Side-chain swaps in a nanobody against a bacterial protein

The target is a bacterial dinitrogenase iron-molybdenum cofactor biosynthesis domain-containing protein.

Target sequence: MKIAIPIFKDRVAPHFGSSSEVLLVEIRSGSVHQEAKWDVGGQGPLEMARRLLDLGVDKIICGGIDRFYREWLINKGVSVDDNRKGKASEIIQKMLRDKKMFSPLKKGGN

Starting nanobody, numbered sequentially along the chain: QVQLVETGGGLVQPGGSLRLSCTASGFTFSSYTMRWVRQAPGKGLEWLSGISGNGRITTYADSVKGRFTISRDNAKNTLYLQMNSLQPDDTAVYFCAAEPGSYRAIWLDDPGIDYWGQGTQVTVSS

Predicted structure:
Amino acid sequence: MKIAIPIFKDRVAPHFGSSSEVLLVEIRSGSVHQEAKWDVGGQGPLEMARRLLDLGVDKIICGGIDRFYREWLINKGVSVDDNRKGKASEIIQKMLRDKKMFSPLKKGGN
Amino acid sequence: QVQLVETGGGLVQPGGSLRLSCTASGFTFSSYTMRWVRQAPGKGLEWLSGISGNGRITTYADSVKGRFTISRDNAKNTLYLQMNSLQPDDTAVYFCAAEPGSYRAIWLDDPGIDYWGQGTQVTVSS
Repeated sequence: MKIAIPIFKDRVAPHFGSSSEVLLVEIRSGSVHQEAKWDVGGQGPLEMARRLLDLGVDKIICGGIDRFYREWLINKGVSVDDNRKGKASEIIQKMLRDKKMFSPLKKGGN
Repeated sequence: QVQLVETGGGLVQPGGSLRLSCTASGFTFSSYTMRWVRQAPGKGLEWLSGISGNGRITTYADSVKGRFTISRDNAKNTLYLQMNSLQPDDTAVYFCAAEPGSYRAIWLDDPGIDYWGQGTQVTVSS
């Protein structure tokens, strides 16, 4: 699963279209498999949304987002988890912990 | 016709730094996602880092994140790897590689490599 998080420094940006960086994370087998960082360089929210599709992103975790961009992304098959705040790394770790609770793997099965 | 030539390898003490360069010719450099890959003695290939054609998207393996920095200068057709805080287990042959540009190509585990360099030896030893 490929996740995008618009950030300011190490925290979720207040609005989807206001960040200059996006953290890109691939989750595989319940852990972070790889990370990438995208310097958006002042591109507007529409171009950012288009690029996220080209990157093959499955899910966006963001702060505020205009209804137009949220609906457009959802119509393209991208999950939108908005109204988040705090450190992006902590949100990712909490999400991984919650997945292990719902889908217990054979980690204790020796 | 197509060439990727790595330079800047050598012997360095633990904790030291090196900067690798990869000079490209024979293709449109700015259209390619570029990668650094290494092979330690007796081991398989380890994908270290990637950078998109315009340089705006970078990725790093966990083993080098925070210590290595990938960059490119499209005007000079040159890819760089700044390696800091080197340790003995960073000893390897380092290769640059080129993959045709799509944004999905930045993900390290899905490479469609067109071109490989010859490699440069990095040895970290006290």

All structures and binding outcomes here come from computation, not measurement.

1. Nanobody residue T58 forms a backbone-to-backbone hydrogen bond with target K37, so what does T58->Q do? The swap is predicted to be strongly deleterious, and the starting design remains the current lead. The variant cannot be placed reliably on the target. Glutamine has the same backbone groups, so the cause is probably indirect: threonine, branched at its beta carbon, favors the extended shape needed to pair with a target strand.

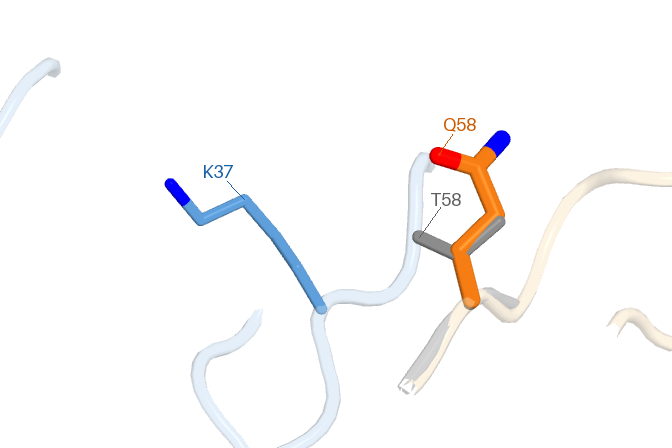
T58->Q beside target K37, with the old side chain gray, the new one orange and target residues blue. Only one of the repeated predictions is pictured each time, with dashes for its possible hydrogen bonds; the text follows the consensus of the predictions, so the two can differ.

2. In CDR3, R104 rests against target L55. What follows when R104->G removes the side chain? The predicted effect is deleterious, and no dependable binding position emerges. Glycine gives up arginine's long reach and makes the backbone more flexible, either of which could unsettle the loop.

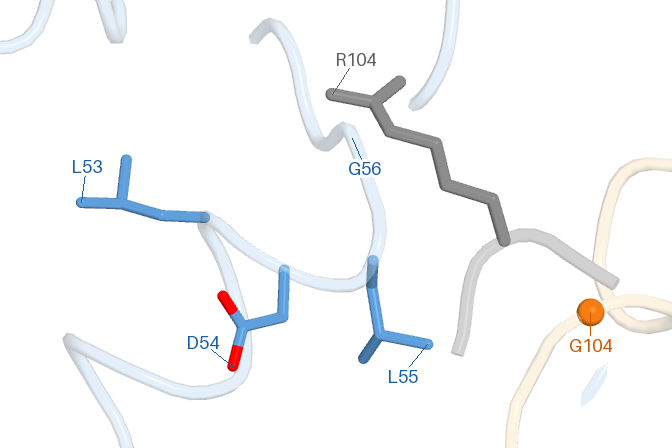
R104->G with target L53, D54, L55 and G56.

3. How does R56->S + I57->D + Y103->F fare? R56 holds target D39 through backbone hydrogen bonding and a salt bridge, I57 lies against target W38 and L55, and Y103 hydrogen-bonds to target R51 while touching target R51, D54 and L55. The combination is predicted to be strongly deleterious, with no trustworthy complex. Putting aspartate against a hydrophobic patch is a plausible cause, as is losing the tyrosine hydroxyl, but the swaps cannot be judged separately.

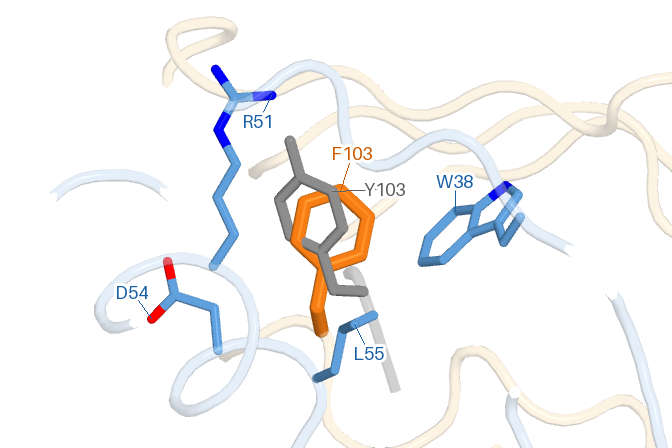
Y103->F among target W38, R51, D54 and L55.

4. W107 sits against target K2, L24, V25, E26 and Q34 and hydrogen-bonds to the target's L55 backbone, while D109 has a salt bridge to target R28 and a hydrogen bond to target H33. With Y103 lying on the target helix, what comes of Y103->K + W107->Q + D109->Q? The prediction is strongly deleterious, and the variant's placement is uncertain. Removing both aromatic rings probably costs much of CDR3's packing, and lysine may be repelled by target R51.

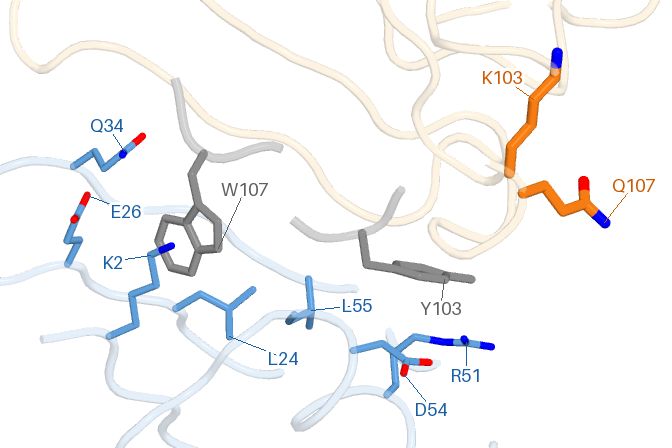
W107->Q and Y103->K with target K2, L24, E26, Q34, R51, D54 and L55.

5. L108 only grazes target Q34. Does L108->Q matter? It is predicted to be deleterious, leaving no clear bound arrangement. So faint a contact does not explain the result, though leucine may help shape the loop next to W107.

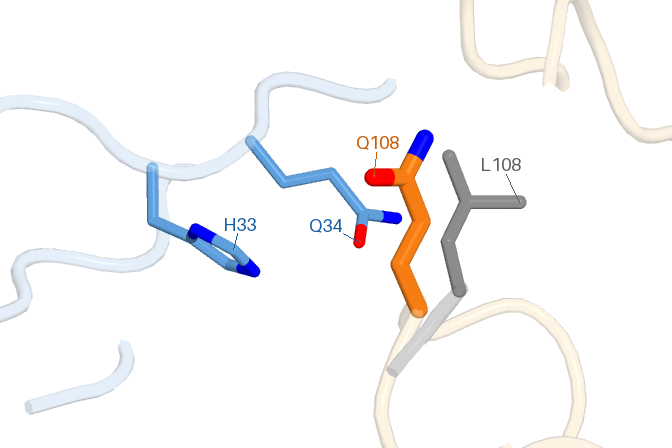
L108->Q near target H33 and Q34.

6. What is the effect of R56->Y + L108->Y + D109->S, given that R56 pairs with target D39, L108 brushes target Q34, and D109 engages target R28 and H33? Together the swaps are predicted to be strongly deleterious. No reliable structure shows the new contacts. Bulky rings may fit poorly in these stretches of CDR2 and CDR3, but no single swap can be blamed.

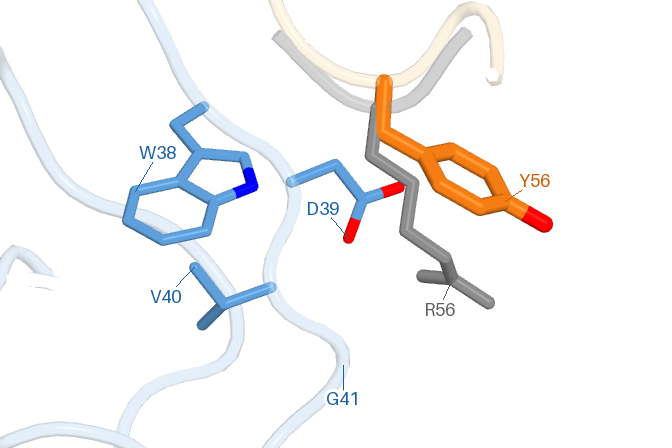
R56->Y alongside target W38, D39, V40 and G41.

7. What happens when W107->E puts an acid in place of the ring lying on target K2, L24, V25, E26 and Q34? A strongly deleterious effect is predicted, without a settled binding geometry. Glutamate could in principle pair with target K2, but it cannot cover the nonpolar surface around L24 or donate a hydrogen bond to the target's L55 backbone. Repulsion from target E26 may add to the cost.

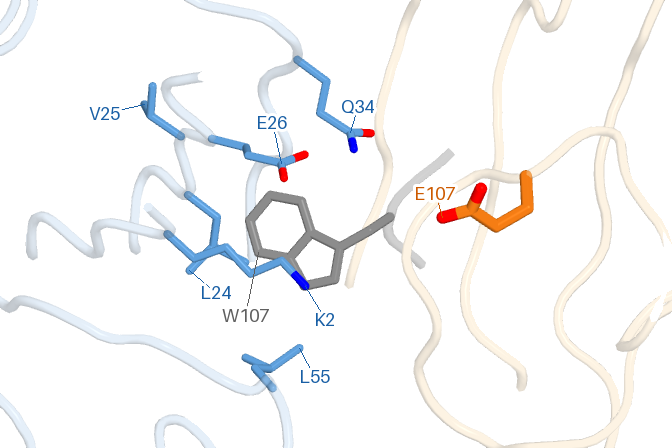
W107->E with target K2, L24, V25, E26, Q34 and L55.

8. R56->F + L108->V + D109->R alters the residues facing target D39, Q34 and the R28 and H33 pair, respectively. How does it compare with the current lead? It is predicted to be strongly deleterious, and its contacts cannot be assigned with confidence. Phenylalanine cannot form a salt bridge with target D39, and arginine would bring positive charge toward target R28. Either could contribute, as could the valine.

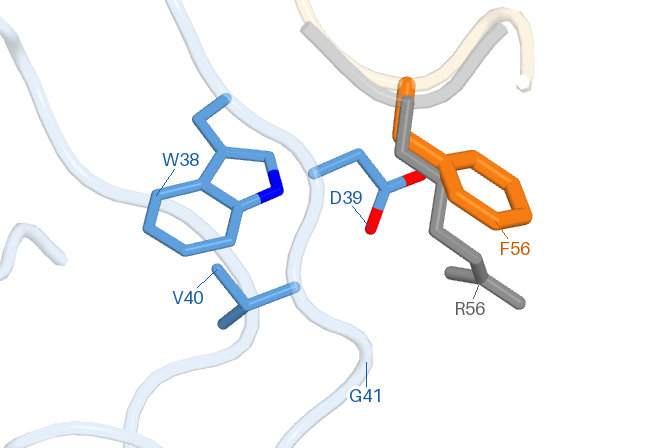
R56->F next to target W38, D39, V40 and G41.

9. What does R56->Y do alone, at the position that hydrogen-bonds and pairs charges with target D39? The swap is predicted to be deleterious, though less so than variant 6, which contains it. The model finds no convincing complex. Tyrosine could keep the backbone pairing, so the loss probably reflects arginine's charge or its flexible, hydrogen-bonding side chain.

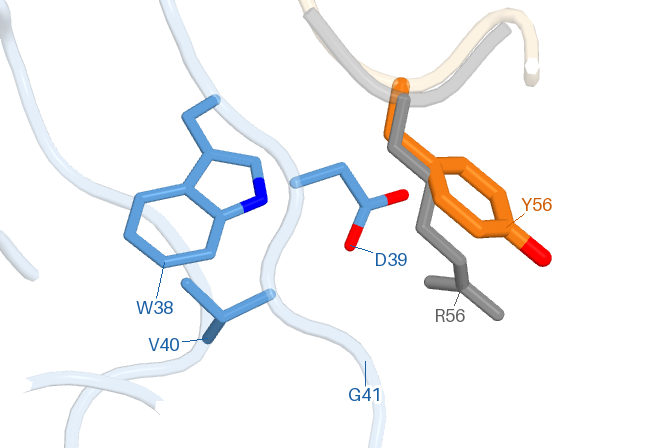
R56->Y with the target segment from W38 to G41.

10. N54, in CDR2, has no consistent contact with the target. What should be expected from N54->D? This swap is predicted to be beneficial, and the variant becomes the current lead. The nanobody's new D54 forms a salt bridge with target R51, while R56 gains a hydrogen bond to the backbone of target G41 and settles against target Q43. Aspartate adds charge with almost no change in size, and the gain may come from the new charge pair, the adjustment of R56 or both.

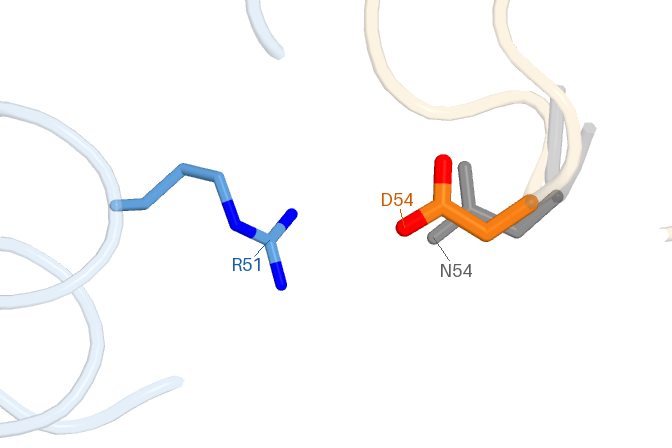
N54->D and target R51.

11. Nanobody D54 now pairs with target R51, and Y103 contacts target R51 and L55. R104, close to target K2, hydrogen-bonds to the target backbone at L53 and D54 and leans on target D54 and L55. Where does D54->S + Y103->N + R104->A leave the design? The set is predicted to be strongly deleterious, with no credible placement. All three side chains shrink, which probably strips away much of the hold on the target helix.

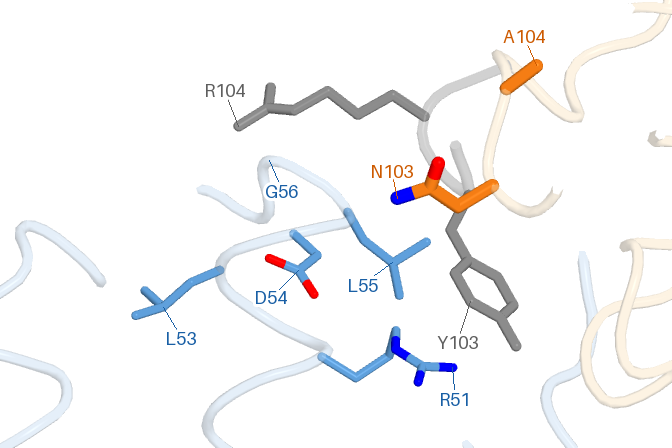
R104->A and Y103->N with target R51, L53, D54, L55 and G56.

12. W107 covers the target patch around L24 and hydrogen-bonds to target Q34 and L55. How does the uncharged swap W107->N perform? It is predicted to be strongly deleterious, and the bound position is unresolved. Since an amide fares badly just as the acid does, charge alone is unlikely to explain variant 7. The broad indole ring seems to be what counts.

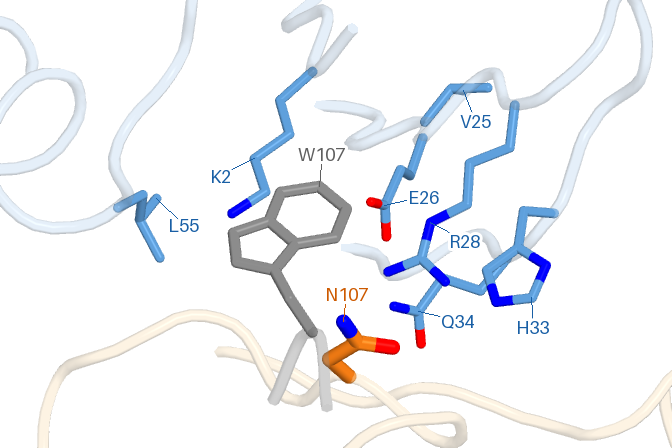
W107->N amid target K2, V25, E26, R28, H33, Q34 and L55.

13. S52 has no lasting target contact, T58 pairs with the backbone of target K37, and L108 skims target Q34. What results from S52->N + T58->E + L108->P? The predicted outcome is strongly deleterious, with no dependable model of the complex. Glutamate, like glutamine in variant 1, removes beta branching at position 58, and proline may distort the backbone beside W107. Their shares, and that of asparagine, are unknown.

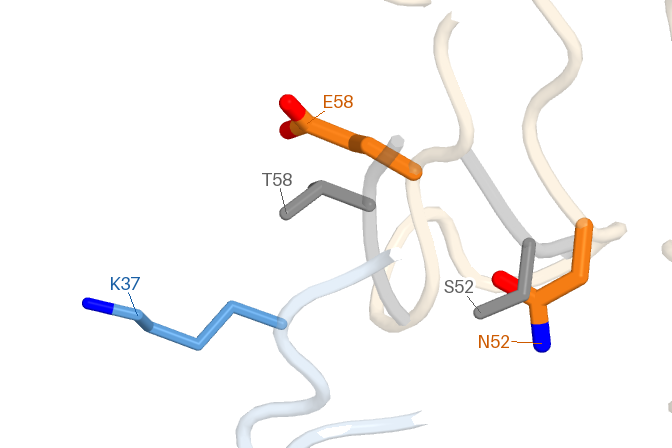
T58->E and S52->N with target K37.

14. How does R56->L + T59->V + R104->Y turn out? R56 contacts target D39, G41 and Q43, T59 hydrogen-bonds to the backbone of target E35 and touches A36, and R104 bonds to the target backbone at L53 and D54. The variant is predicted to be deleterious. L56 keeps only the backbone pairing with target D39, V59 still touches target A36, and Y104 lies on target D54 and L55. Much of the packing survives while hydrogen bonds vanish at each site, suggesting that those bonds matter collectively.

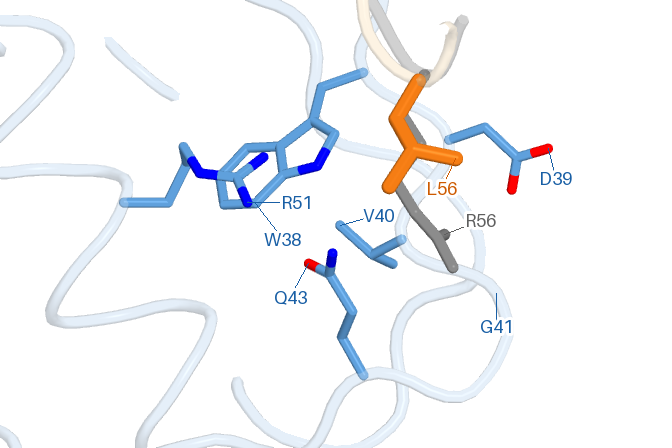
R56->L with target W38, D39, V40, G41, Q43 and R51.

15. I106 makes only glancing contact with target Q34. What does moving its branch point, through I106->L, do? The change is predicted to be deleterious. Leucine meets target Q34 just as lightly, but Y103 trades its hydrogen bond with target R51 for one with target D54, and R104 loses its packing against target L55. Position 106 may therefore act by positioning the rest of CDR3.

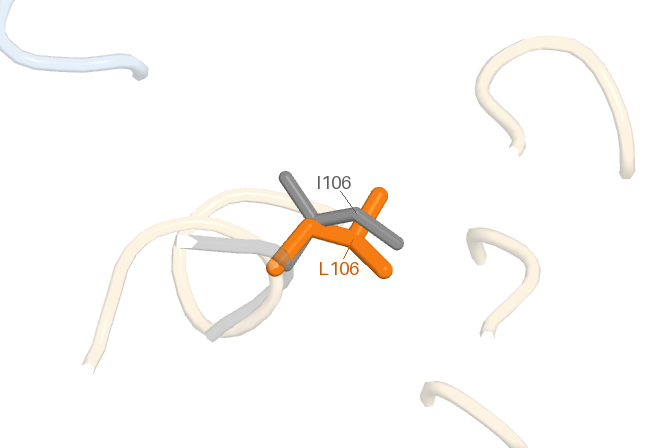
Close-up of I106->L in the nanobody.

16. What is the consequence of T59->D, where threonine hydrogen-bonds to the backbone of target E35 and rests on target A36? The prediction is strongly deleterious, and no reliable interface emerges. Aspartate lacks both threonine's donor hydroxyl and its methyl group, and a charge pressed against the target strand is probably costly.

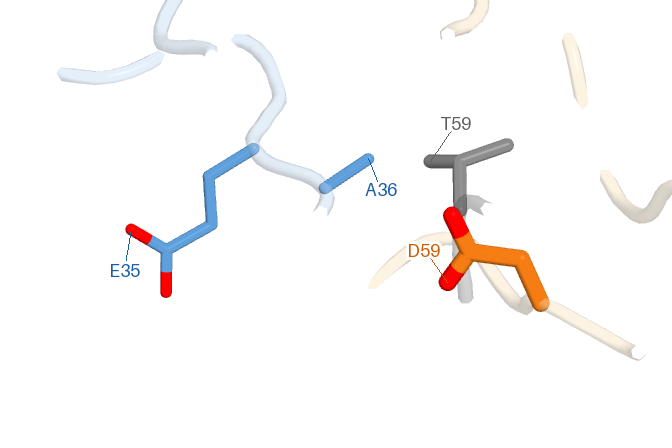
T59->D beside target E35 and A36.

17. D109 forms a salt bridge with target R28 and both touches and hydrogen-bonds to target H33. What does D109->S do by itself? It is predicted to be strongly beneficial, and joins N54->D in the current lead. Serine hydrogen-bonds to target E26 instead. T59 and the backbone of I106 gain hydrogen bonds to target Q34, which W107 no longer lies against. Removing a negative charge near target E26 may let the loop seat more comfortably. The same swap is part of variant 6, showing how a combination can hide a useful change.

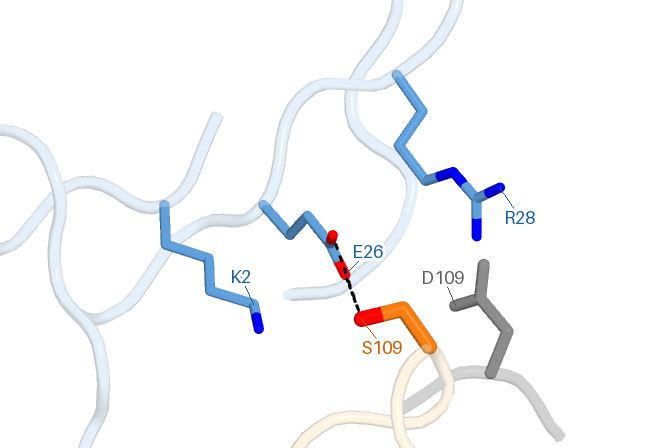
D109->S with target K2, E26 and R28.

18. In the current lead, R104 sits near the likewise positive target K2. How does R104->N affect the design? A deleterious effect is predicted. Asparagine removes the like-charge pairing and rests on target L55, so the contacts do not account for the result. Taken with R104->G, it suggests that arginine's length or charge serves the loop in a less direct way.

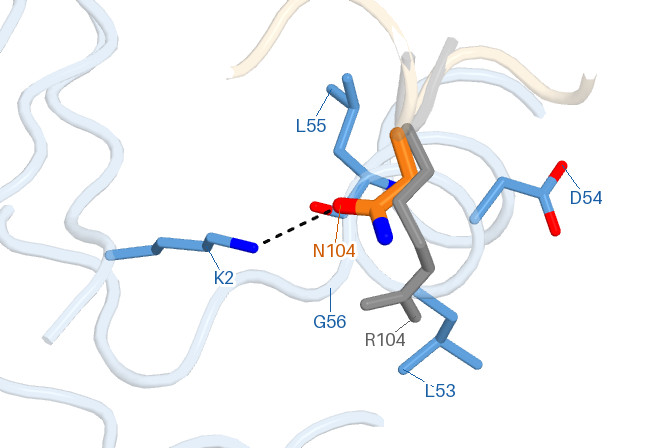
R104->N near target K2, L53, D54, L55 and G56.

19. S31 in CDR1, and E99 and G101 in CDR3, make no persistent contact with the target. What comes of S31->D + E99->N + G101->S? The trio is predicted to be beneficial and is carried into the current lead. None of the new residues holds a steady contact either. Elsewhere, Y103 gains packing on target D54 and R104 on target G56, while the salt bridges from nanobody D54 to target R51 and from framework K65 to target E35 disappear. An indirect change in loop shape is plausible, but no individual swap can take the credit.

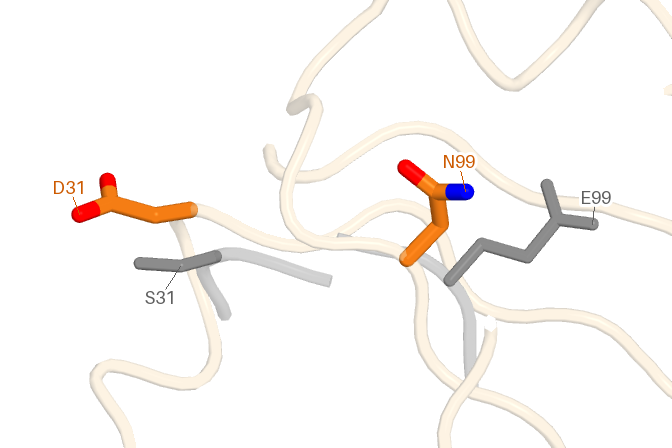
Close-up of S31->D and E99->N in the nanobody.

The best design overall carries S31->D + N54->D + E99->N + G101->S + D109->S. Together these swaps are predicted to be strongly beneficial relative to the start, and the interface is modelled with confidence.

Final sequence: QVQLVETGGGLVQPGGSLRLSCTASGFTFSDYTMRWVRQAPGKGLEWLSGISGDGRITTYADSVKGRFTISRDNAKNTLYLQMNSLQPDDTAVYFCAANPSSYRAIWLSDPGIDYWGQGTQVTVSS

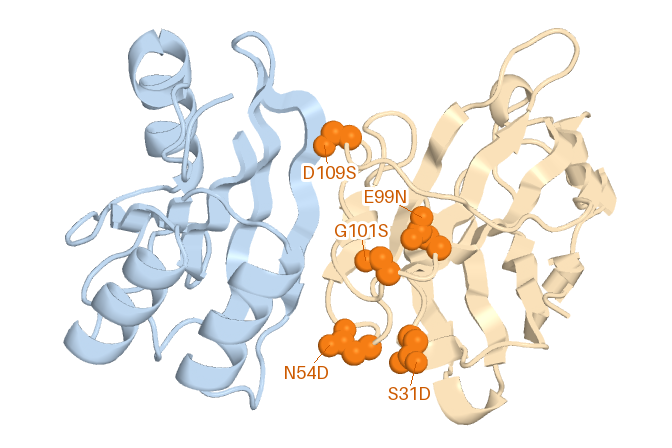
The whole final complex, with the target pale blue, the nanobody pale orange and side chains that differ from the start as orange spheres.

Against this target, the predictions favor a binder whose CDR2 runs along the target strand from Q34 to D39. That calls for arginine at 56 to pair with target D39 and reach G41 and Q43, and hydrophobic isoleucine at 57 against target L24, W38 and L55. Threonine is preferred at both 58, which pairs with the backbone of target K37, and 59, which hydrogen-bonds to target Q34 and E35.

In CDR3, they favor tyrosine at 103 on the target helix, arginine at 104, and a broad tryptophan ring at 107 over target K2 and L24 to E26. I106 and L108 are worth keeping, and both end with backbone hydrogen bonds to target Q34. Small, uncharged serine suits 109 beside target E26, while D110 supplies an acid for target K2. Aspartate is favored over asparagine at nanobody position 54, although its salt bridge does not persist.

The predictions argue against small or charged replacements for W107, an acid at 59, glutamine at 58, aromatic rings at 56 and shorter side chains at 104. They also suggest that preserving strand pairing and aromatic packing matters more here than keeping every salt bridge.